Mutations in a minibinder against the anti-sigma factor ChrR

A tyrosine on a loop is the most distinctive residue of this site on ChrR, a cupin-superfamily anti-sigma factor from Conexibacter. Both helices of the 64-residue starting binder meet it. All structures and outcomes below are computed, so they are predictions of binding and not measurements.

Target sequence: MAKPVVRAHQRDIDELPWRQIAGGSGSFERVIALDEANGSATRFLKLEPGASLPAERLDRWEETYVLEGAFERDGVAYRAGSYICQRPGEARAATASADGALVFQLRDFNDVLDKESVAWTAEALEALPWERIPYRDDDFEQKVLSQGPSGSLTALGRIEAGARTTEPDLHDFDEEVLIFDGACSSHRGVYRAGTYTCMPAGAEDGPFVFDERLTCLEIKNYS

Starting binder: MEEILEALEQIKEAVKEFKEAVKNFAKNLGENPIESLKKFQLYTHHFIYYVKKKLRRIIRLLKQ

Structure prediction before any mutation:
């Protein structure tokens, strides 16, 4: 079982309800993808000023990207542009957000995922290298945030305007993408900043034309 | 047919490039072994994905 195929534009996401997170204060979620069989989910997390979430021993993988604002864990500030990947069994420290935050987050039950546990503050993440992706006809670049020996990967992606892919994308892994800036298009329409897509293993998407320079977050997880 | 031959040539070139990547990995292993292994694992993943994509293209063309 897997998360569903999702193609959600910003306006679709804006219509989802914010629901209060149990056990937290001033904390809300929008679930954008849900595996109804096992409860794996992708969500946006809104922390109001003064919000908190309790410490938790994780029973699933948690990947967190900070979109706006900041939160603090264990005395470390994670502002917009920070990324954290934690595996099942890890203790996640209590979270506090003095000024509020908007967060994109995966919480996945996945027994085979093998990515590195990492915590990149915005400053540390900015210093990670951009590198061209090999074996492509275009100049797609990625900044690797976490990877595993199996080929599972979370990375920032970027591509210059004028690029295009020539074949539909079809993967053996689950792929989730959040577009930060720019746009691309396929026969299904135009995907702009704020669009989220989920393509579980075996789902086909594209090919794409990149009329604008685009940056995104890509999560490619074997499950 | 012309498109099938092109895809096969692309696979041949990718294999040639991958052979060079293996040689470079072996050569550089003594300097930064953990970093070299991570880069090679990712490079290998991209190679495998590329070849799979070209093979799917060939199958589609054969079914036309």
């Amino acid at each position: 079982m897997a998360k569903p195929v999702v193609r959600a534009h910003q306006r679709d996401i804006d219509e989802l309800p914010w629901r209060q997170i149990a056990g937290g204060s001033g904390s809300f979620e929008r679930v954008i993808a849900l595996d109804e069989a096992n409860g794996s989910a992708t969500r946006f997390l809104k922390l109001e000023p003064g919000a908190s979430l309790p410490a938790e021993r994780l029973d699933r993988w948690e990947e967190t990207y900070v979109l706006e604002g900041a939160f603090e864990r264990d005395g470390v500030a994670y502002r917009a542009g920070s990324y954290i990947c934690q595996r099942p069994g890890e203790a996640r420290a209590a979270t506090a957000s003095a000024d509020g935050a908007l967060v994109f987050q995966l919480r996945d039950f996945n027994d085979v995922l093998d990515k590195e546990s990492v915590a990149w503050t915005a400053e540390a993440l900015e210093a990670l290298p951009w590198e061209r992706i090999p074996y492509r006809d275009d100049d797609f670049e990625q900044k690797v945030l976490s990877q595993g020996p199996s080929g599972s990967l979370t990375a920032l992606g970027r591509i210059e305007a004028g690029a295009r892919t020539t074949e539909p994308d079809l993967h053996d892994f689950d792929e989730e993408v959040l577009i930060f800036d720019g746009a691309c298009s396929s026969h299904r329409g135009v995907y702009r900043a704020g669009t989220y897509t989920c393509m579980p293993a075996g789902a086909e998407d594209g090919p794409f034309v990149f009329d604008e320079r685009l940056t995104c977050l890509e999560i490619k997880n074997y499950s | 047919m012309e498109e099938i031959l092109e895809a096969l040539e692309q696979i041949k070139e990718a294999v040639k490039e991958f052979k060079e990547a293996v040689k470079n990995f072996a050569k550089n292993l003594g300097e930064n072994p953990i970093e070299s292994l991570k880069k090679f694992q990712l490079y290998t993943h991209h190679f495998i994905y590329y070849v799979k994509k070209k093979l799917r293209r060939i199958i589609r063309l054969l079914k036309q």

The tyrosine is target Y135, which follows I133 and P134 in its loop. The binder's second helix runs past this loop, with its early residues near target Q147, P149 and L153 and its later, basic residues facing an acidic loop from E167 to D172. Every target residue named here is numbered above 100, and all lower numbers belong to the binder. Each round mutates the running best, which at first is the starting binder.

1. The first round tests K53R. Predicted outcome: no change in affinity. On helix 2, K53 lies against target E167 and forms a salt bridge with D169. Arginine bridges to E167 instead but comes close to the positive charge of target R136. Either basic side chain appears to suit this acidic patch, and K53 is retained.

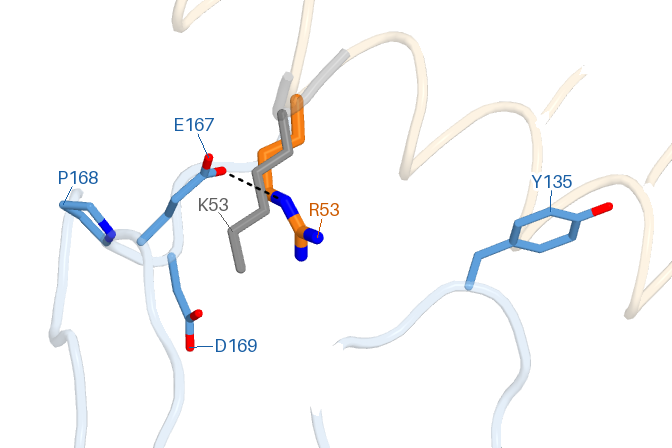
K53R with target Y135, E167, P168 and D169; in the close-ups the old side chain is gray, the new one orange and the target's residues blue. Each close-up shows one of several predicted models, with close polar atoms joined by dashes; the text follows the consensus of the predictions, so the two can differ.

2. The H46W variant is predicted to bind more weakly than the running best. H46, midway along helix 2, rests on target I133 and P134 and hydrogen-bonds to Q142. Tryptophan reaches further, to Y135 and K220, but lacks that bond. Binder L42 also loses contact with L153, and Y43 loses its hydrogen bond to Y135. The large indole may unsettle its neighbours, and it is not kept.

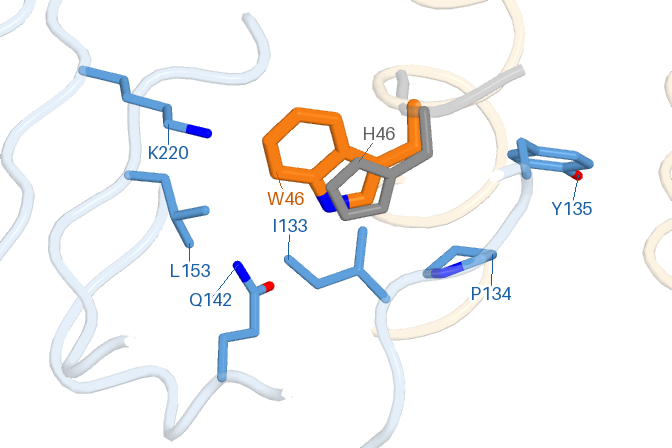
H46W with target I133, P134, Y135, Q142, L153 and K220.

3. Predicted engagement of the target by F18L/Y50F persists essentially unchanged. F18, on helix 1, makes a backbone-mediated hydrogen bond with target Y135, whereas leucine only grazes that residue. On helix 2, phenylalanine lies against Y135 as Y50 does, suggesting that the hydroxyl is dispensable in this background. Binder Y43 loses its contacts with Y135, while H46 gains one. Neither mutation is carried forward.

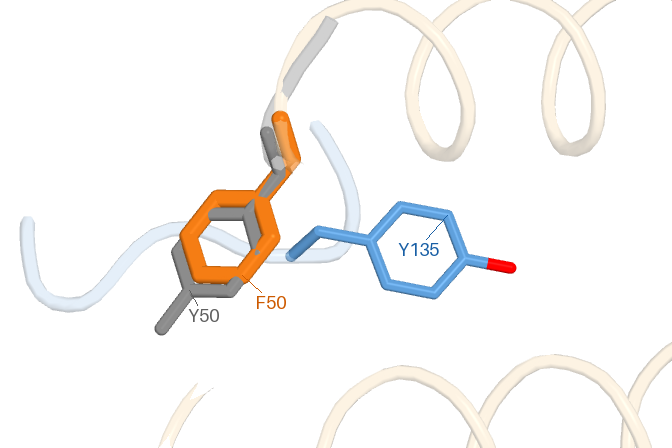
Y50F with target Y135.

4. With L42H in place, predicted binding falls steeply. L42, early in helix 2, makes a nonpolar contact with L153 on a target strand. The histidine variant yields no reliable bound structure, so its contacts cannot be described. A polar, flat imidazole is plausibly a poor replacement for an aliphatic side chain against this surface. L42 stays.

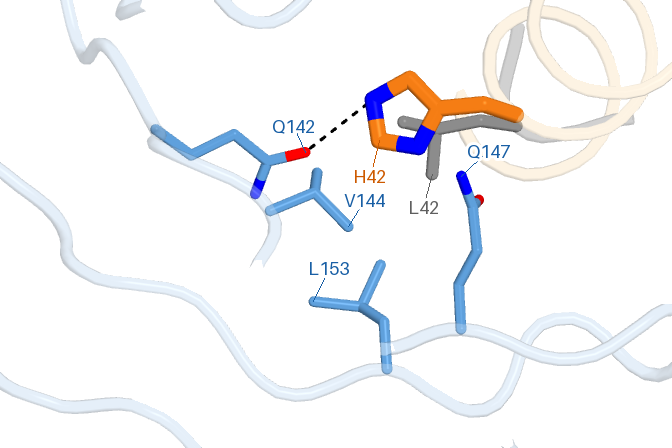
L42H with target Q142, V144, Q147 and L153.

5. The next round tests E17A/H46L. Predicted outcome: about the same affinity. On helix 1, alanine still touches target Y135, as E17 does. Leucine at position 46 covers I133, P134 and Y135 but cannot hydrogen-bond to Q142, and binder F18 and Y43 lose their hydrogen bonds with Y135. Nonpolar contact may offset these losses, although the paired mutations cannot be judged separately. The running best is unchanged.

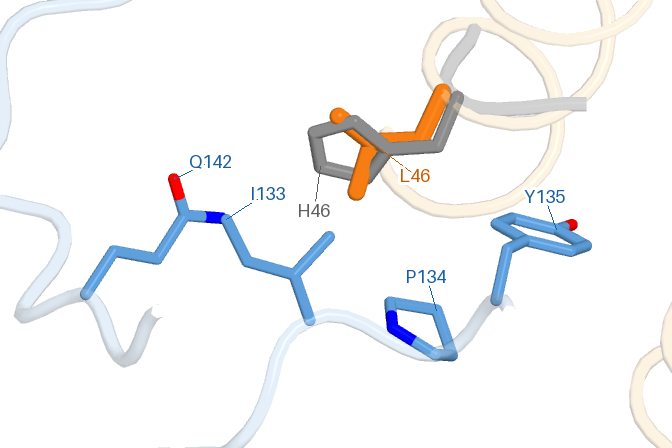
H46L with target I133, P134, Y135 and Q142.

6. Weaker binding than the running best is expected of the R56E variant. Late in helix 2, R56 lies against target L170 and donates a hydrogen bond to its backbone. Glutamate makes no lasting contact, and binder Y49 and K53 take up bonds to that backbone instead. The likely cost is a negative charge placed near a loop that already carries E167, D169 and D172. R56 is retained.

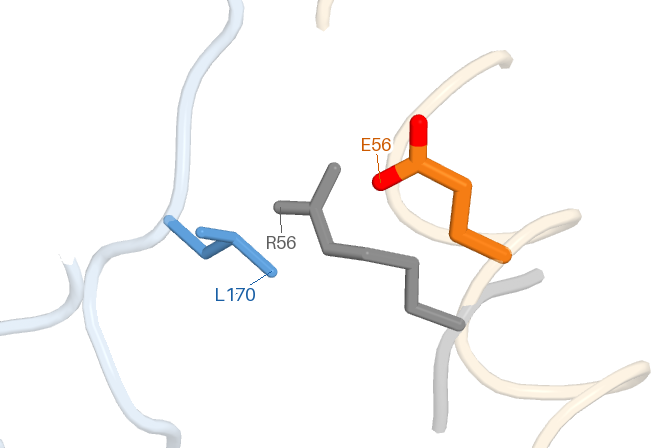
R56E with target L170.

7. Modelled engagement of the target wanes sharply in the K38H/R60Y variant. These positions lie at opposite ends of the helix 2 interface. K38 forms a salt bridge with target E116 and a backbone-mediated hydrogen bond with Q147, while R60 bridges to E167 and E204 and touches P168. No dependable structure emerges for the variant. Removing positive charge at both ends may be responsible, but the effect cannot be assigned to either mutation, and both are discarded.

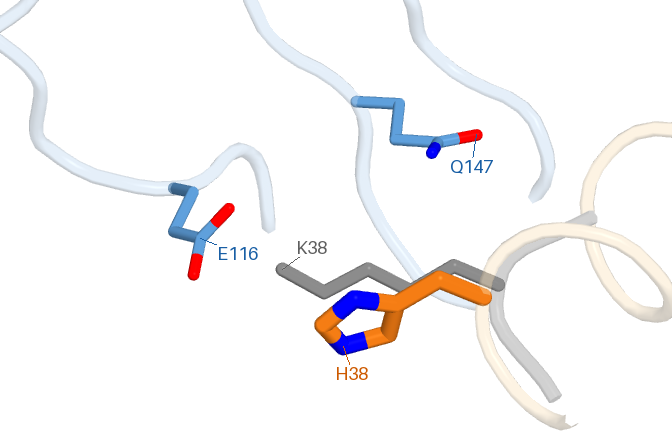
K38H with target E116 and Q147.

8. With H46Y in place, predicted binding rises. Tyrosine preserves the histidine's contacts with target I133 and P134 and its hydrogen bond to Q142, and it now also lies against Q142. Binder Y50 gains contact and a hydrogen bond with D137, and F18 settles against Y135, although A14 loses its contact and Y43 its hydrogen bond there. The phenol may fill this space more fully than histidine without the bulk of tryptophan. H46Y becomes the running best.

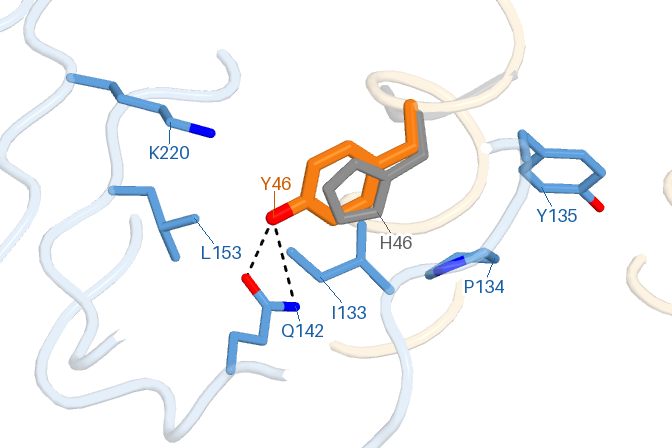
H46Y with target I133, P134, Y135, Q142, L153 and K220.

9. The following round tests Y49L. Predicted outcome: gain of affinity. In the running best, Y49 on helix 2 touches target H171 and hydrogen-bonds to the L170 backbone. Leucine exchanges these for contact with F173, a natural partner for a compact hydrophobic side chain. Binder A14 and Y43 recover their lost interactions with Y135, and H45 trades a bond to the P149 backbone for one to Y222. The gain may therefore reflect both local fit and a resettling of the binder. Y49L joins H46Y in the running best.

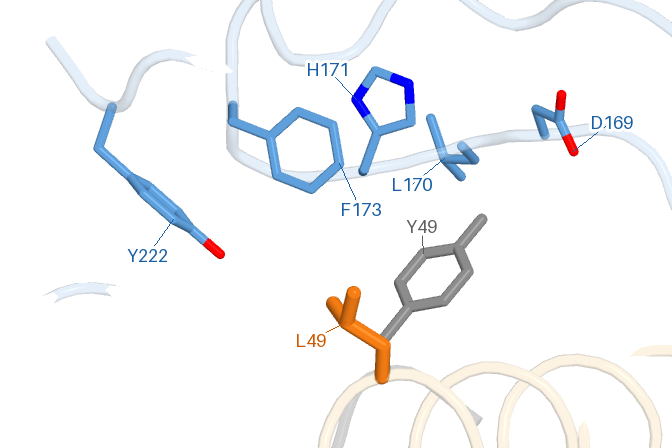
Y49L with target D169, L170, H171, F173 and Y222.

10. The A14W variant is expected to bind on par with the running best. A14, on helix 1, touches target Y135, and tryptophan extends that contact to R136. Binder F18 and Y46 come to rest against Y135, but F18 and Y43 lose their hydrogen bonds with it and L42 leaves L153. The gains and losses appear to cancel, and the running best keeps A14.

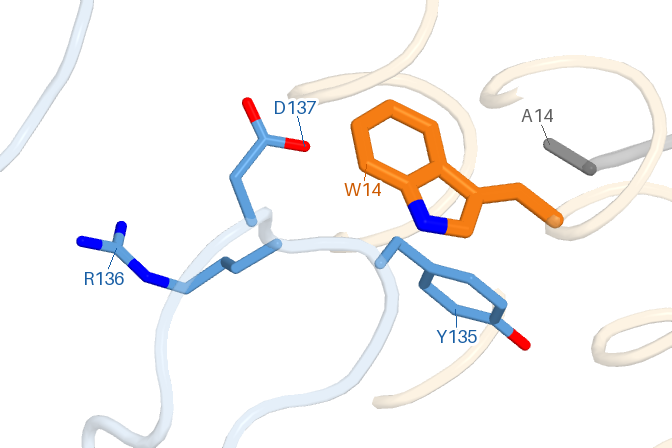
A14W with target Y135, R136 and D137.

11. Predicted engagement of the target by Q41L/L42I declines. Leucine at position 41 touches target P149 just as glutamine does. Isoleucine at 42 contacts V144 and Q147 in place of L153. Its branching close to the backbone may fit less well, which would agree with round 4 in favoring leucine here, but a contribution from Q41L cannot be excluded. The pair is dropped.

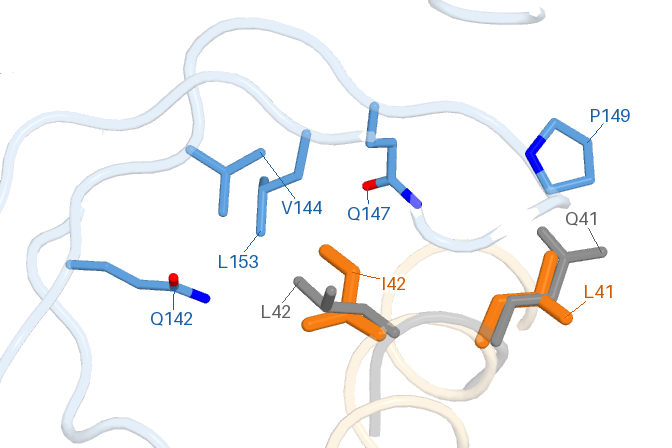
Q41L/L42I with target Q142, V144, Q147, P149 and L153.

12. With Y46N in place, predicted binding stays level. Asparagine retains contact with target P134 but gives up I133 and Q142, including the hydrogen bond. The contacts do not explain this tolerance. It does show that the Q142 bond is not essential in this background, and it makes a simple space-filling account of round 8 less certain. Y46 stays.

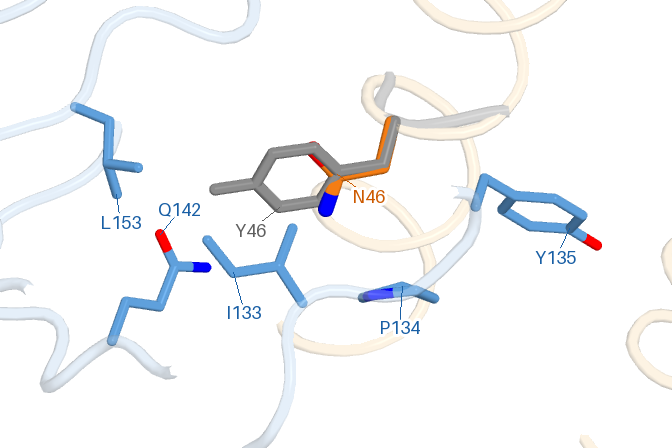
Y46N with target I133, P134, Y135, Q142 and L153.

13. This round tests F47A. Predicted outcome: no appreciable change in affinity. F47, on helix 2, lies against target Y135. Alanine still reaches it, and binder A14 gains a backbone-mediated hydrogen bond with the same residue. The aromatic ring at 47 thus seems to contribute little, perhaps because other binder residues also surround Y135. The mutation is not adopted.

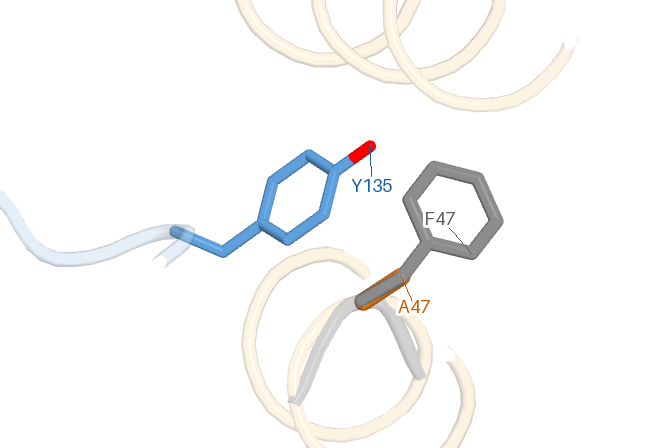
F47A with target Y135.

14. Binding comparable to the running best is expected of the F47Y variant. Tyrosine contacts target Y135 as phenylalanine does, and its hydroxyl finds no hydrogen-bonding partner on the target. Together with the alanine result, this suggests a position that is permissive in side-chain size. F47 is retained.

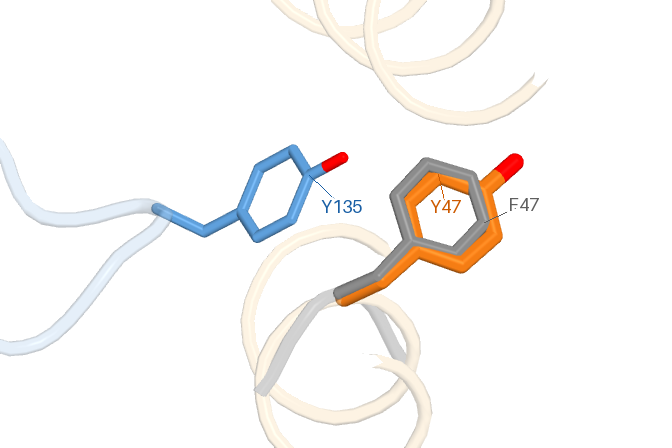
F47Y with target Y135.

15. Modelled engagement of the target by K16P/Y43H holds steady. Position 16, on helix 1, has no sustained target contact as either lysine or proline, although proline generally destabilizes a helix. On helix 2, histidine reproduces the contacts of Y43, lying against target P134 and Y135 and hydrogen-bonding to Y135. A smaller polar ring can apparently fill the same role. The running best is unchanged.

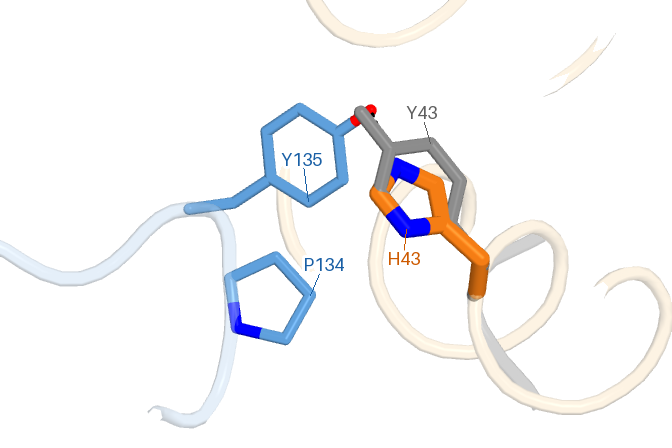
Y43H with target P134 and Y135.

16. With Y50R in place, predicted binding drops sharply. Arginine still touches target Y135, but the binder shifts on the target. A14 and F18 lose interactions with Y135, and K38 loses its salt bridge to E116 while gaining contact with P149. Since phenylalanine is tolerated alongside F18L in round 3, the inference is that position 50 needs an uncharged ring. A positive charge near target R136 may add to the penalty. Y50 stays.

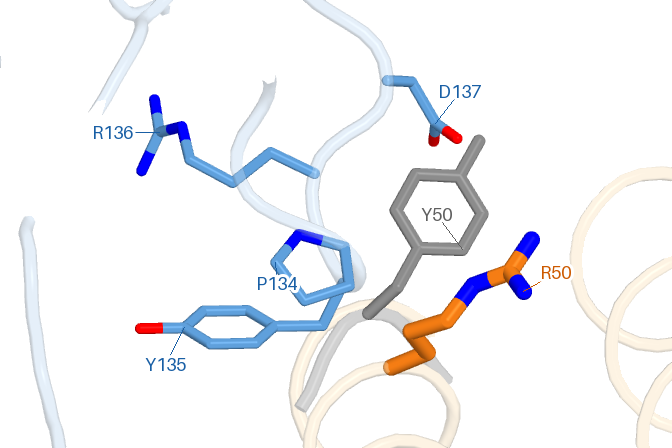
Y50R with target P134, Y135, R136 and D137.

17. This round tests A14W/Y43H. Predicted outcome: gain of affinity. W14 spans target Y135 and R136, while H43 keeps the contacts with P134 and Y135 and the hydrogen bond to Y135. Binder F18 and Y46 also close on Y135, and K38 on Q147. The F18 hydrogen bond, the L42 contact with L153 and the H45 bond to Y222 are lost. A14W alone is predicted to be neutral, as is Y43H with K16P, so the benefit seems to belong to the combination. Histidine may accommodate the tryptophan while preserving the bond that Y43 loses in round 10. Both mutations enter the running best.

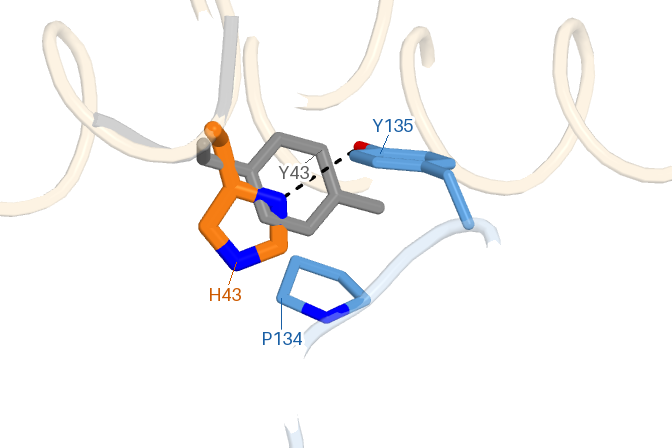
Y43H with target P134 and Y135.

18. The E17T variant is predicted to bind about as well as the running best. Threonine touches target Y135, as glutamate does. Together with the paired alanine mutation in round 5, this suggests that the contact depends little on charge or side-chain length. E17 is retained.

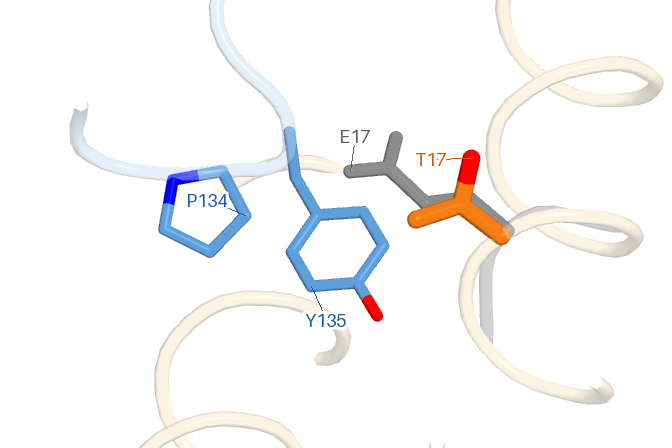
E17T with target P134 and Y135.

The best design overall is A14W/Y43H/H46Y/Y49L. It is predicted to bind far better than the starting binder, and its interface is modelled with confidence.

Final binder: MEEILEALEQIKEWVKEFKEAVKNFAKNLGENPIESLKKFQLHTHYFILYVKKKLRRIIRLLKQ

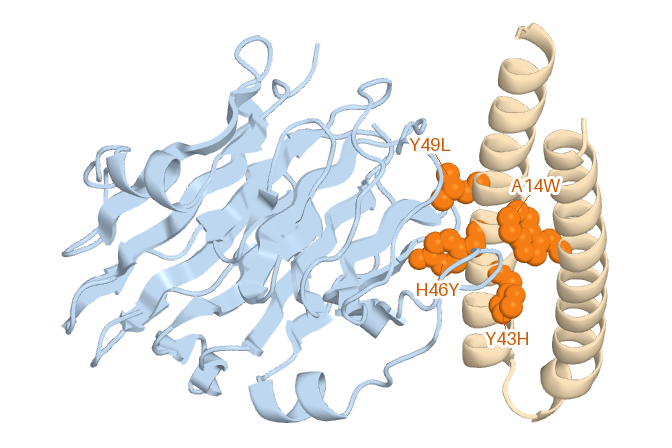
The whole final complex, with the target in pale blue, the binder in pale orange and the side chains that differ from the start as orange spheres.

The predictions favor a binder that surrounds target Y135 and the neighbouring loop residues with rings. These are tryptophan at 14 paired with histidine at 43, tyrosine at 46 and an uncharged aromatic at 50. Asparagine is also tolerated at 46, and positions 17 and 47 are permissive. Leucine is favored at 49, against target F173, and at 42, although the final model no longer shows the contact between L42 and L153.

Around this core the predictions favor retaining positive charge, with K38 facing target E116, K54 facing D137, and K52, K53, R57 and R60 facing the acidic loop from E167 to D172. Several of these bridges are seen in the models without being tested individually. The changes to avoid are histidine at 42, tryptophan at 46, arginine at 50 and glutamate at 56, along with the pairs K38H/R60Y and Q41L/L42I.